# Mutating a minibinder against a truncated hemoglobin

The target is a group 1 truncated hemoglobin from Burkholderiales.

Target sequence: MKLQSLPLARHLGGVALTCALAFPALAHAQMTSGQTLYEQLGGKPAITKVVHDMIVNVAADNRINHFFAKTNIPHLQMELVNQVCEGTGGPCKYTGLNMRQAHKGMNLSTADFNALVEDLQKSMDSNHVPLGLQNQLLAILAPMEPHVVHQ

Starting binder: MSDNERFLRFNERRFLERFGTSEDEKKLTKKFFKDLLKAFNDGNLEEAEKAFEDFAKKVEKEKGGDNDKINFSDVESLFSFFRKYFKANKKKQ

This is the structural model for those sequences.
Amino acid sequence: MKLQSLPLARHLGGVALTCALAFPALAHAQMTSGQTLYEQLGGKPAITKVVHDMIVNVAADNRINHFFAKTNIPHLQMELVNQVCEGTGGPCKYTGLNMRQAHKGMNLSTADFNALVEDLQKSMDSNHVPLGLQNQLLAILAPMEPHVVHQ
Amino acid sequence: MSDNERFLRFNERRFLERFGTSEDEKKLTKKFFKDLLKAFNDGNLEEAEKAFEDFAKKVEKEKGGDNDKINFSDVESLFSFFRKYFKANKKKQ
């Protein structure tokens, strides 16, 4: 009966990925204008620009950039684009590690997660994403915080 | 300063840029984020929900919802995000 406790954490899908994907009915319930959030955001090109600019912001953010010193940045960008695309009702598939596996050994704090969210918010602001759409995307991402912080 | 205080002040600035053009709007926005920070520090979701409700009601009366400033829908979508964020943060303990 704890529906969030047993997504396929040991397989490619992962808990954080499945938080967005384990609720396909949620994506349908959020299509208020007959469009998915993916479509309202401007599809894959717009999501790619937001993710790219978020990564630029993260790289410049001394609070958290050290977590990414060994990161393959083009791969990270591809994985994040796929995650956002799939989580917002788009046609993409996230095939990377679950969020717990991806963050194993990083020891991220709440402050580190908040910094990541700020850098995403900066990217969406600079890309002129309407505030309501920004908040809908952030609401999809907020449940991932327990799976990222504390490992 | 709590981990959430910096985050809330960052978001307060974002709201002031979009809503706080008059002194009354600035006061409403600052009170909202002050009450929200207190609710996070208290670990009290009911305080957070009351802060959102009070702010949303005053934003609706102040603007009528027709201009390109923050409207009731923007406040409600933000409330959806912060509610989920608050619950996720609380469960870590």

Every structure and binding outcome here is a computed prediction, with no experimental measurement behind it.

## Step 1: D to P at position 3, R to K at 83, N to R at 89

Problem. Could these mutations cost the starting binder some of its grip on the target?

Solution. No, the predicted grip tightens. In the binder's first helix, P3 keeps the backbone hydrogen bond to target N114 and still touches A111, though no longer T110. In its fourth helix, R89 rests against target T110 and E145, which the shorter N89 only grazed. Binder Y85 adds contact with target A142, while position 83 has no lasting contact either way. The longer reach of R89 may help, but no mutation is isolated. This design becomes the parent, on which further mutations are made.

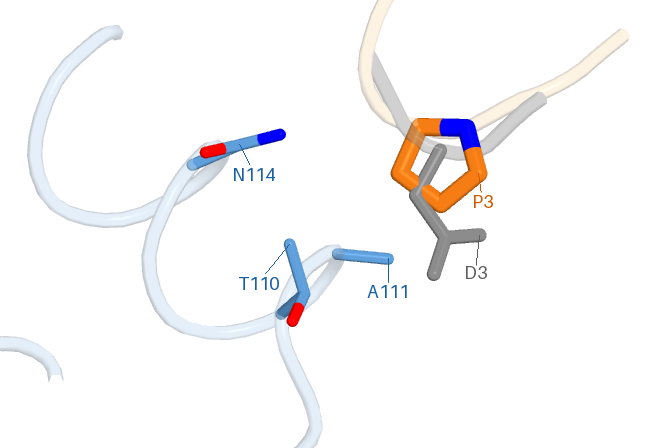
D to P at position 3, with the old side chain gray, the new one orange, and target T110, A111 and N114 blue. Only one of the repeated predictions is pictured each time, with dashes for its possible hydrogen bonds; a bond that most other predictions lack is treated as absent in the text.

## Step 2: S to A at position 77, Y to S at 85, K to E at 92

Problem. Does this combination help or hurt?

Solution. It hurts predicted binding badly. Binder Y85 lies against target F113, N114, V117 and A142 and hydrogen-bonds to N114, whereas the small S85 only brushes A142 and E145. Binder A77 loses the hydrogen bond to target N135, although E92 gains one to target H150. Losing the broad aromatic surface is a plausible cause, but the effects cannot be separated. The parent stays.

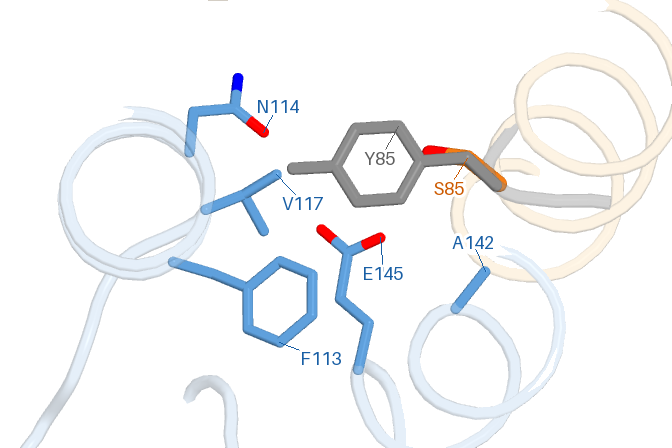
Y to S at position 85, beside target F113, N114, V117 and A142.

## Step 3: R to I at position 14, R to H at 18, K to Q at 26

Problem. Is this a gain-of-affinity combination?

Solution. No, it reduces predicted affinity and is dropped. Binder R14 and R18 both form salt bridges with target D125, and R14 also touches target Q121 and hydrogen-bonds to Q134. The new I14 scarcely reaches the target, H18 offers D125 a hydrogen bond instead, and binder position 26 makes no steady contact. The acidic D125 probably favors a positive partner.

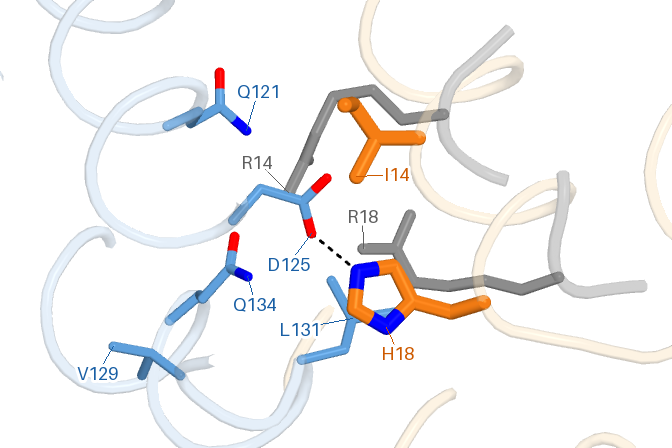
R to I at position 14 and R to H at 18, near target Q121, D125, L131 and Q134.

## Step 4: R to L at position 14, F to Y at 81, R to V at 89

Problem. If these mutations went into the binder, would the complex be more or less stable?

Solution. Much less stable, by prediction, so the parent stays. The mutant cannot be placed reliably on the target, leaving its contacts unknown. Chemically, binder L14 cannot keep the salt bridge to target D125, and V89 has less reach toward target T110 and E145. Binder Y81 adds a hydroxyl to a ring that lay against target N135, L138 and A139. Any of these could contribute.

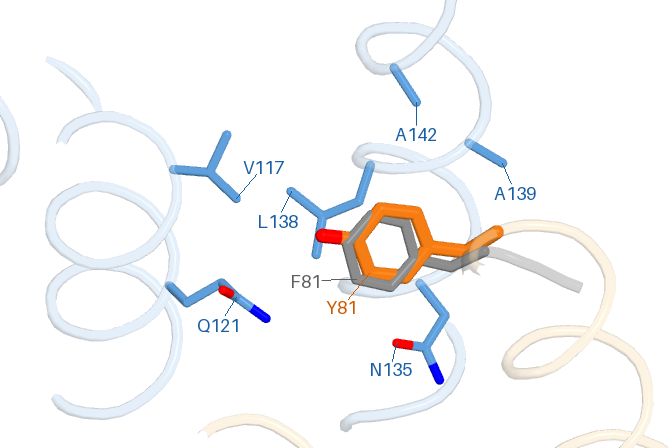
F to Y at position 81, with target N135, L138 and A139.

## Step 5: K to M at position 92

Problem. Is this mutation tolerated without loss of affinity?

Solution. Yes, and predicted affinity even improves. The parent's K92 has no stable partner on the target, while M92 settles against target P146. A flexible, nonpolar side chain probably suits that hydrocarbon ring better than a charged one. The mutant becomes the parent.

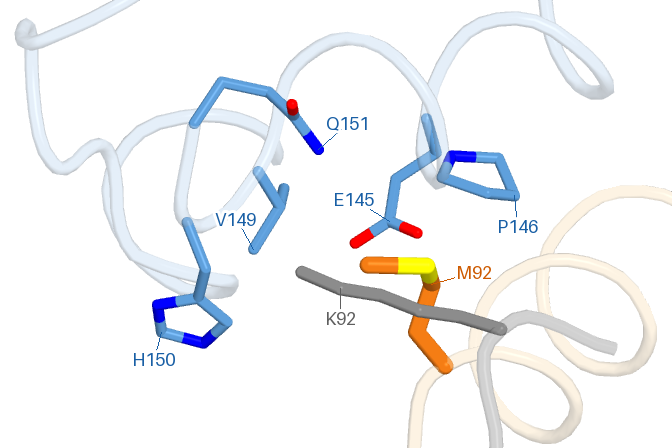
K to M at position 92, near target E145, P146 and V149.

## Step 6: L to K at position 78

Problem. Is the effect on affinity positive, negative, or null?

Solution. Strongly negative in the prediction. Binder L78 leans on target N135, but K78 only skims G132 and N135. Binder S77 also loses its hold on N135, hydrogen bond included, and Y85 loses contact with target V117. A charge without a partner seems to unsettle this patch. The parent keeps L78.

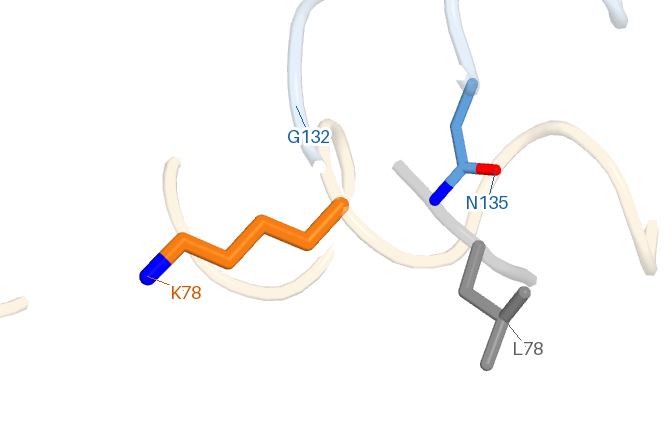
L to K at position 78, by target G132 and N135, with the old binder laid onto the new pose.

## Step 7: Y to K at position 85

Problem. Could this mutation weaken the binder's grip?

Solution. Yes, the modelled grip loosens greatly, and the parent stays. Binder K85 keeps the hydrogen bond to target N114 and adds a salt bridge with E145, but gives up the ring's packing against F113, N114, V117 and A142. Binder R89 also loses target T110 and its own hydrogen bond to N114. The new charge pair apparently cannot repay these losses.

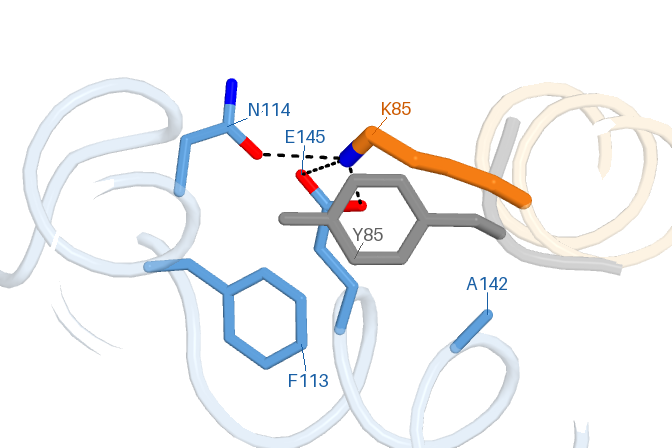
Y to K at position 85, among target F113, N114, A142 and E145, with the old binder overlaid on the new pose.

## Step 8: F to V at position 10

Problem. Does this mutation help or hurt?

Solution. Neither: predicted binding is about the same. Binder F10 spans target E118, Q121 and K122, while V10 reaches only E118. Binder F7 and Y85 lose some packing too, but R6 gains a salt bridge with target E118, and binder Y85 and R89 pick up target E145. These changes may cancel out. The parent keeps F10.

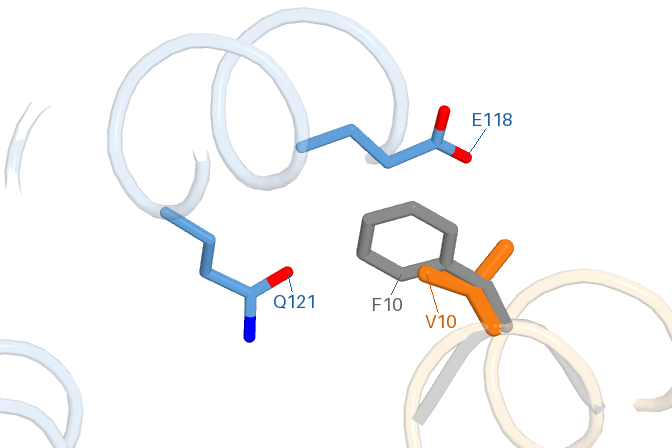
F to V at position 10, by target E118 and Q121, with the old binder overlaid on the new pose.

## Step 9: R to H at position 18, N to D at 44, S to L at 80, Y to K at 85

Problem. Do these mutations add up to a gain of affinity?

Solution. Yes, predicted affinity improves, and all four enter the parent. Binder H18 trades the salt bridge with target D125 for a hydrogen bond and touches L131. Binder K85 again exchanges packing for a salt bridge with target E145, while binder D44 and L80 have no persistent contacts. Elsewhere, binder F81 gains target A142 and binder M92 gains target E145.

K85 alone was very costly, so the other mutations presumably compensate, though the contacts do not explain how. An improved combination can carry an unfavorable mutation.

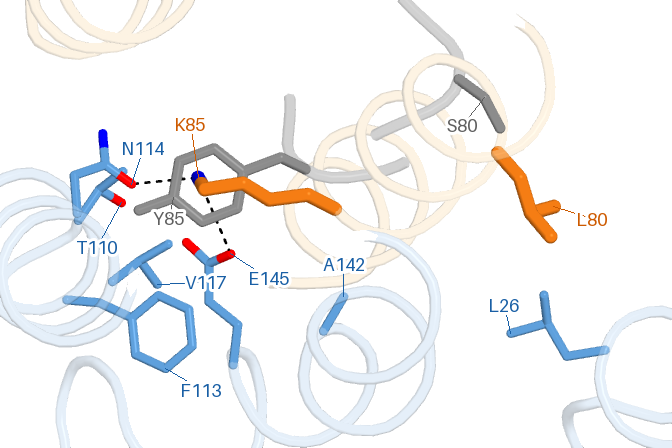
Y to K at position 85 and S to L at 80, with target residues including F113, N114 and E145.

## Step 10: K to I at position 85

Problem. With this mutation in the binder, would the complex be more or less stable?

Solution. More stable, as computed. Binder I85 rests on target A142 and gives up the bonds K85 made to N114 and E145. Binder R89 takes over both the hydrogen bond and the salt bridge. This suggests a division of labor, with nonpolar packing at 85 and polar bonds at 89. I85 joins the parent.

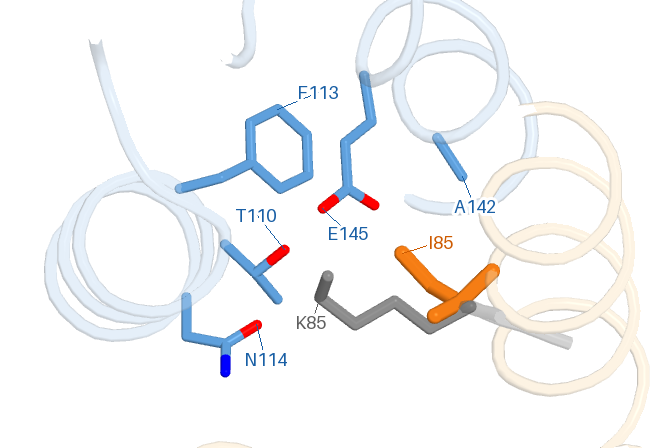
K to I at position 85, near target N114, A142 and E145.

## Step 11: F to R at position 10, L to F at 80, R to N at 89

Problem. Are these mutations tolerated without loss of affinity?

Solution. No, much of the predicted affinity is lost, so the parent stays. Binder R10 still touches target E118 and hydrogen-bonds to Q121, and binder F80 meets target A139, as L80 does in the current parent. The short N89, however, loses the bonds to target N114 and E145. The binder shifts, and its P3, S77 and I85 shed contacts. Losing R89 is a likely contributor, but is not tested alone.

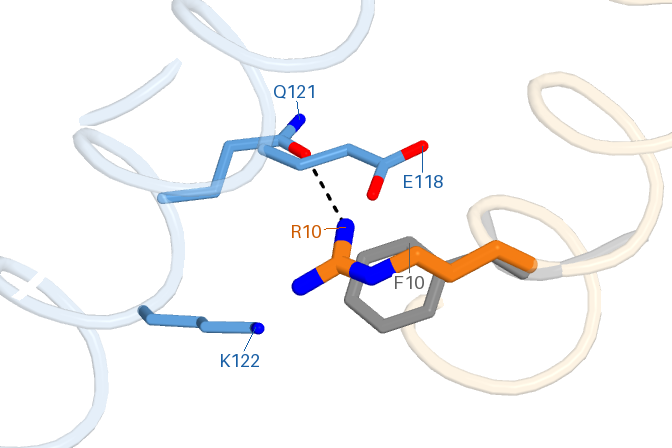
F to R at position 10, by target E118, Q121 and K122, with the old binder overlaid on the new pose.

## Step 12: F to T at position 7, F to Y at 81, A to L at 88

Problem. Is their joint effect on affinity positive, negative, or null?

Solution. The predicted effect is sharply negative, and the parent stays. Binder F7 covers target N114, V117 and E118, a surface T7 hardly reaches. Binder L88 loses the contact A88 had with target P146. Although binder Y81 extends from target L138 to V117 and A142, other binder residues let go of target L131 and A139. Lost packing may outweigh the gain, with no single mutation clearly responsible.

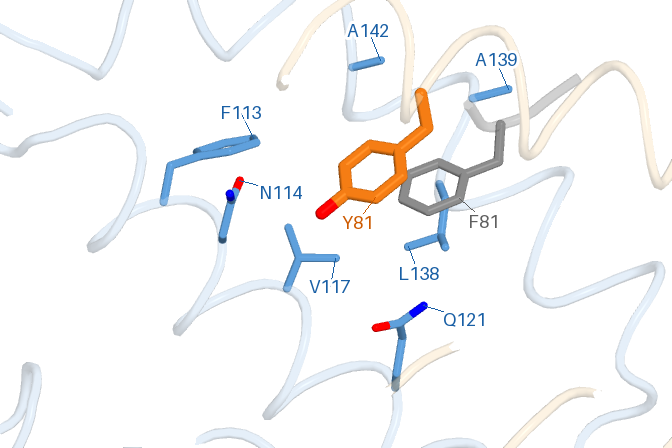
F to Y at position 81, near target V117, L138 and A142.

## Step 13: E to A at position 76

Problem. Could this mutation cost the binder some grip?

Solution. Yes, the predicted grip loosens. Neither E76 nor A76 touches the target consistently, and the only contact change is that binder R89 gains target T110. The contacts do not explain the loss. The parent keeps E76.

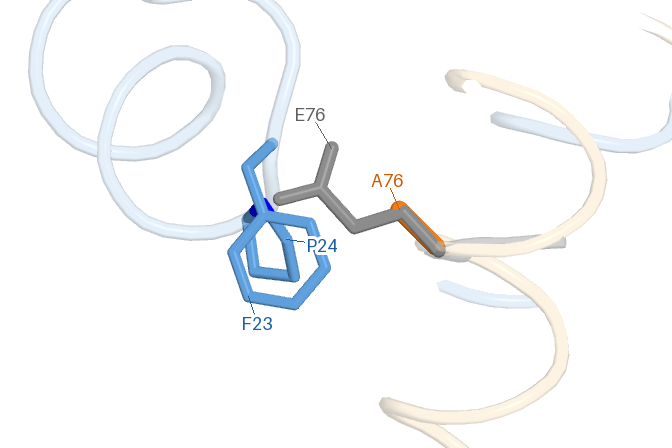
E to A at position 76, with target F23 and P24 and the old binder overlaid on the new pose.

## Step 14: I to R at position 85

Problem. Does this substitution help or hurt?

Solution. It hurts predicted binding severely. Binder R85 leaves target A142 to touch F113, hydrogen-bond to N114 and form a salt bridge with E145. Meanwhile, binder R89 loses its hydrogen bond to N114 and its packing against E145. Like K85, R85 seems to compete with R89 for the same partners. The parent keeps I85.

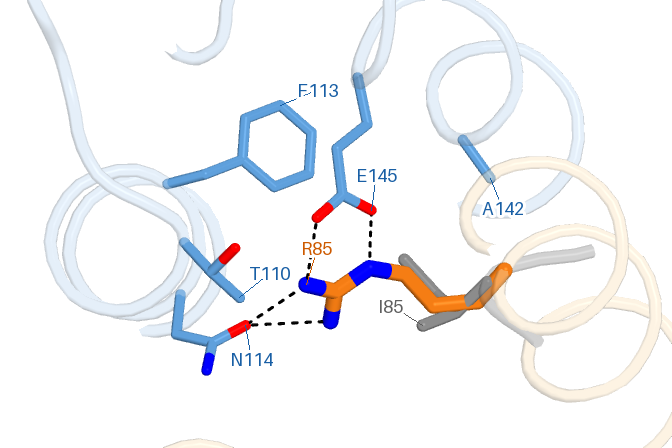
I to R at position 85, among target F113, N114, A142 and E145.

## Step 15: L to V at position 78

Problem. Is this a gain-of-affinity substitution?

Solution. No, computed affinity falls, and L78 stays. In this parent, L78 only grazes target N135, and V78 does likewise, so the contacts offer no explanation. One possibility is that valine, branched close to the backbone, suits the binder's helix less well.

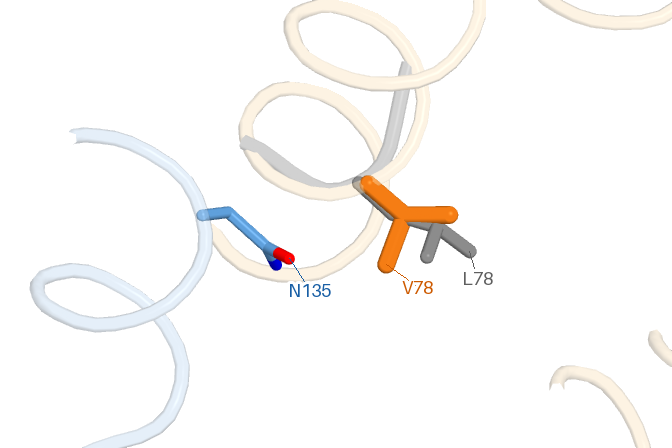
L to V at position 78, beside target N135.

## The final design

The best design comes from step 10 and is predicted to bind far better than the starting one. It carries P3, H18, D44, L80, K83, I85, R89 and M92.

Final binder: MSPNERFLRFNERRFLEHFGTSEDEKKLTKKFFKDLLKAFNDGDLEEAEKAFEDFAKKVEKEKGGDNDKINFSDVESLFLFFKKIFKARKKMQ

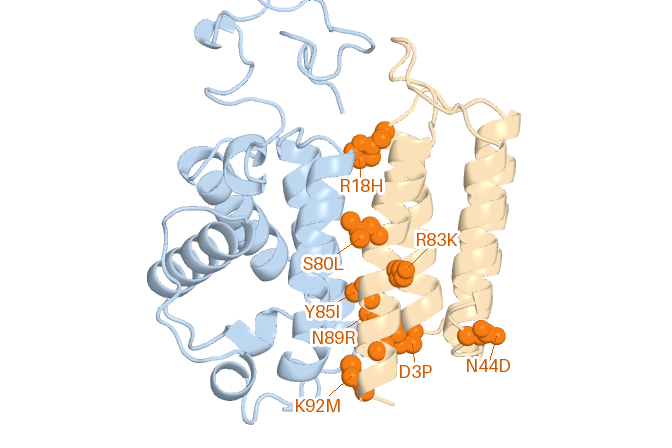
The final complex, with the target pale blue, the binder pale orange and side chains that differ from the start as orange spheres.

## What this target wants

On the binder's first helix, the predictions favor a large nonpolar residue such as F7 against target V117, and a positive R14 facing target D125, though both were changed only in combinations. Binder N11 hydrogen-bonds to target Q121, while binder F15, H18 and the adjoining loop's F19 gather around target L131. Binder position 10 accepts F or V.

On the fourth helix, they favor a hydrogen bond from S77 to target N135, then nonpolar side chains: F81 on target L138, I85 on target A142, and A88 and M92 on target P146. The binder's long, positive R89 serves target N114 and E145.

The predictions argue against K or V at binder position 78, A at 76, and a positive charge at 85, where a new salt bridge comes at the expense of packing and a neighbor's hydrogen bond.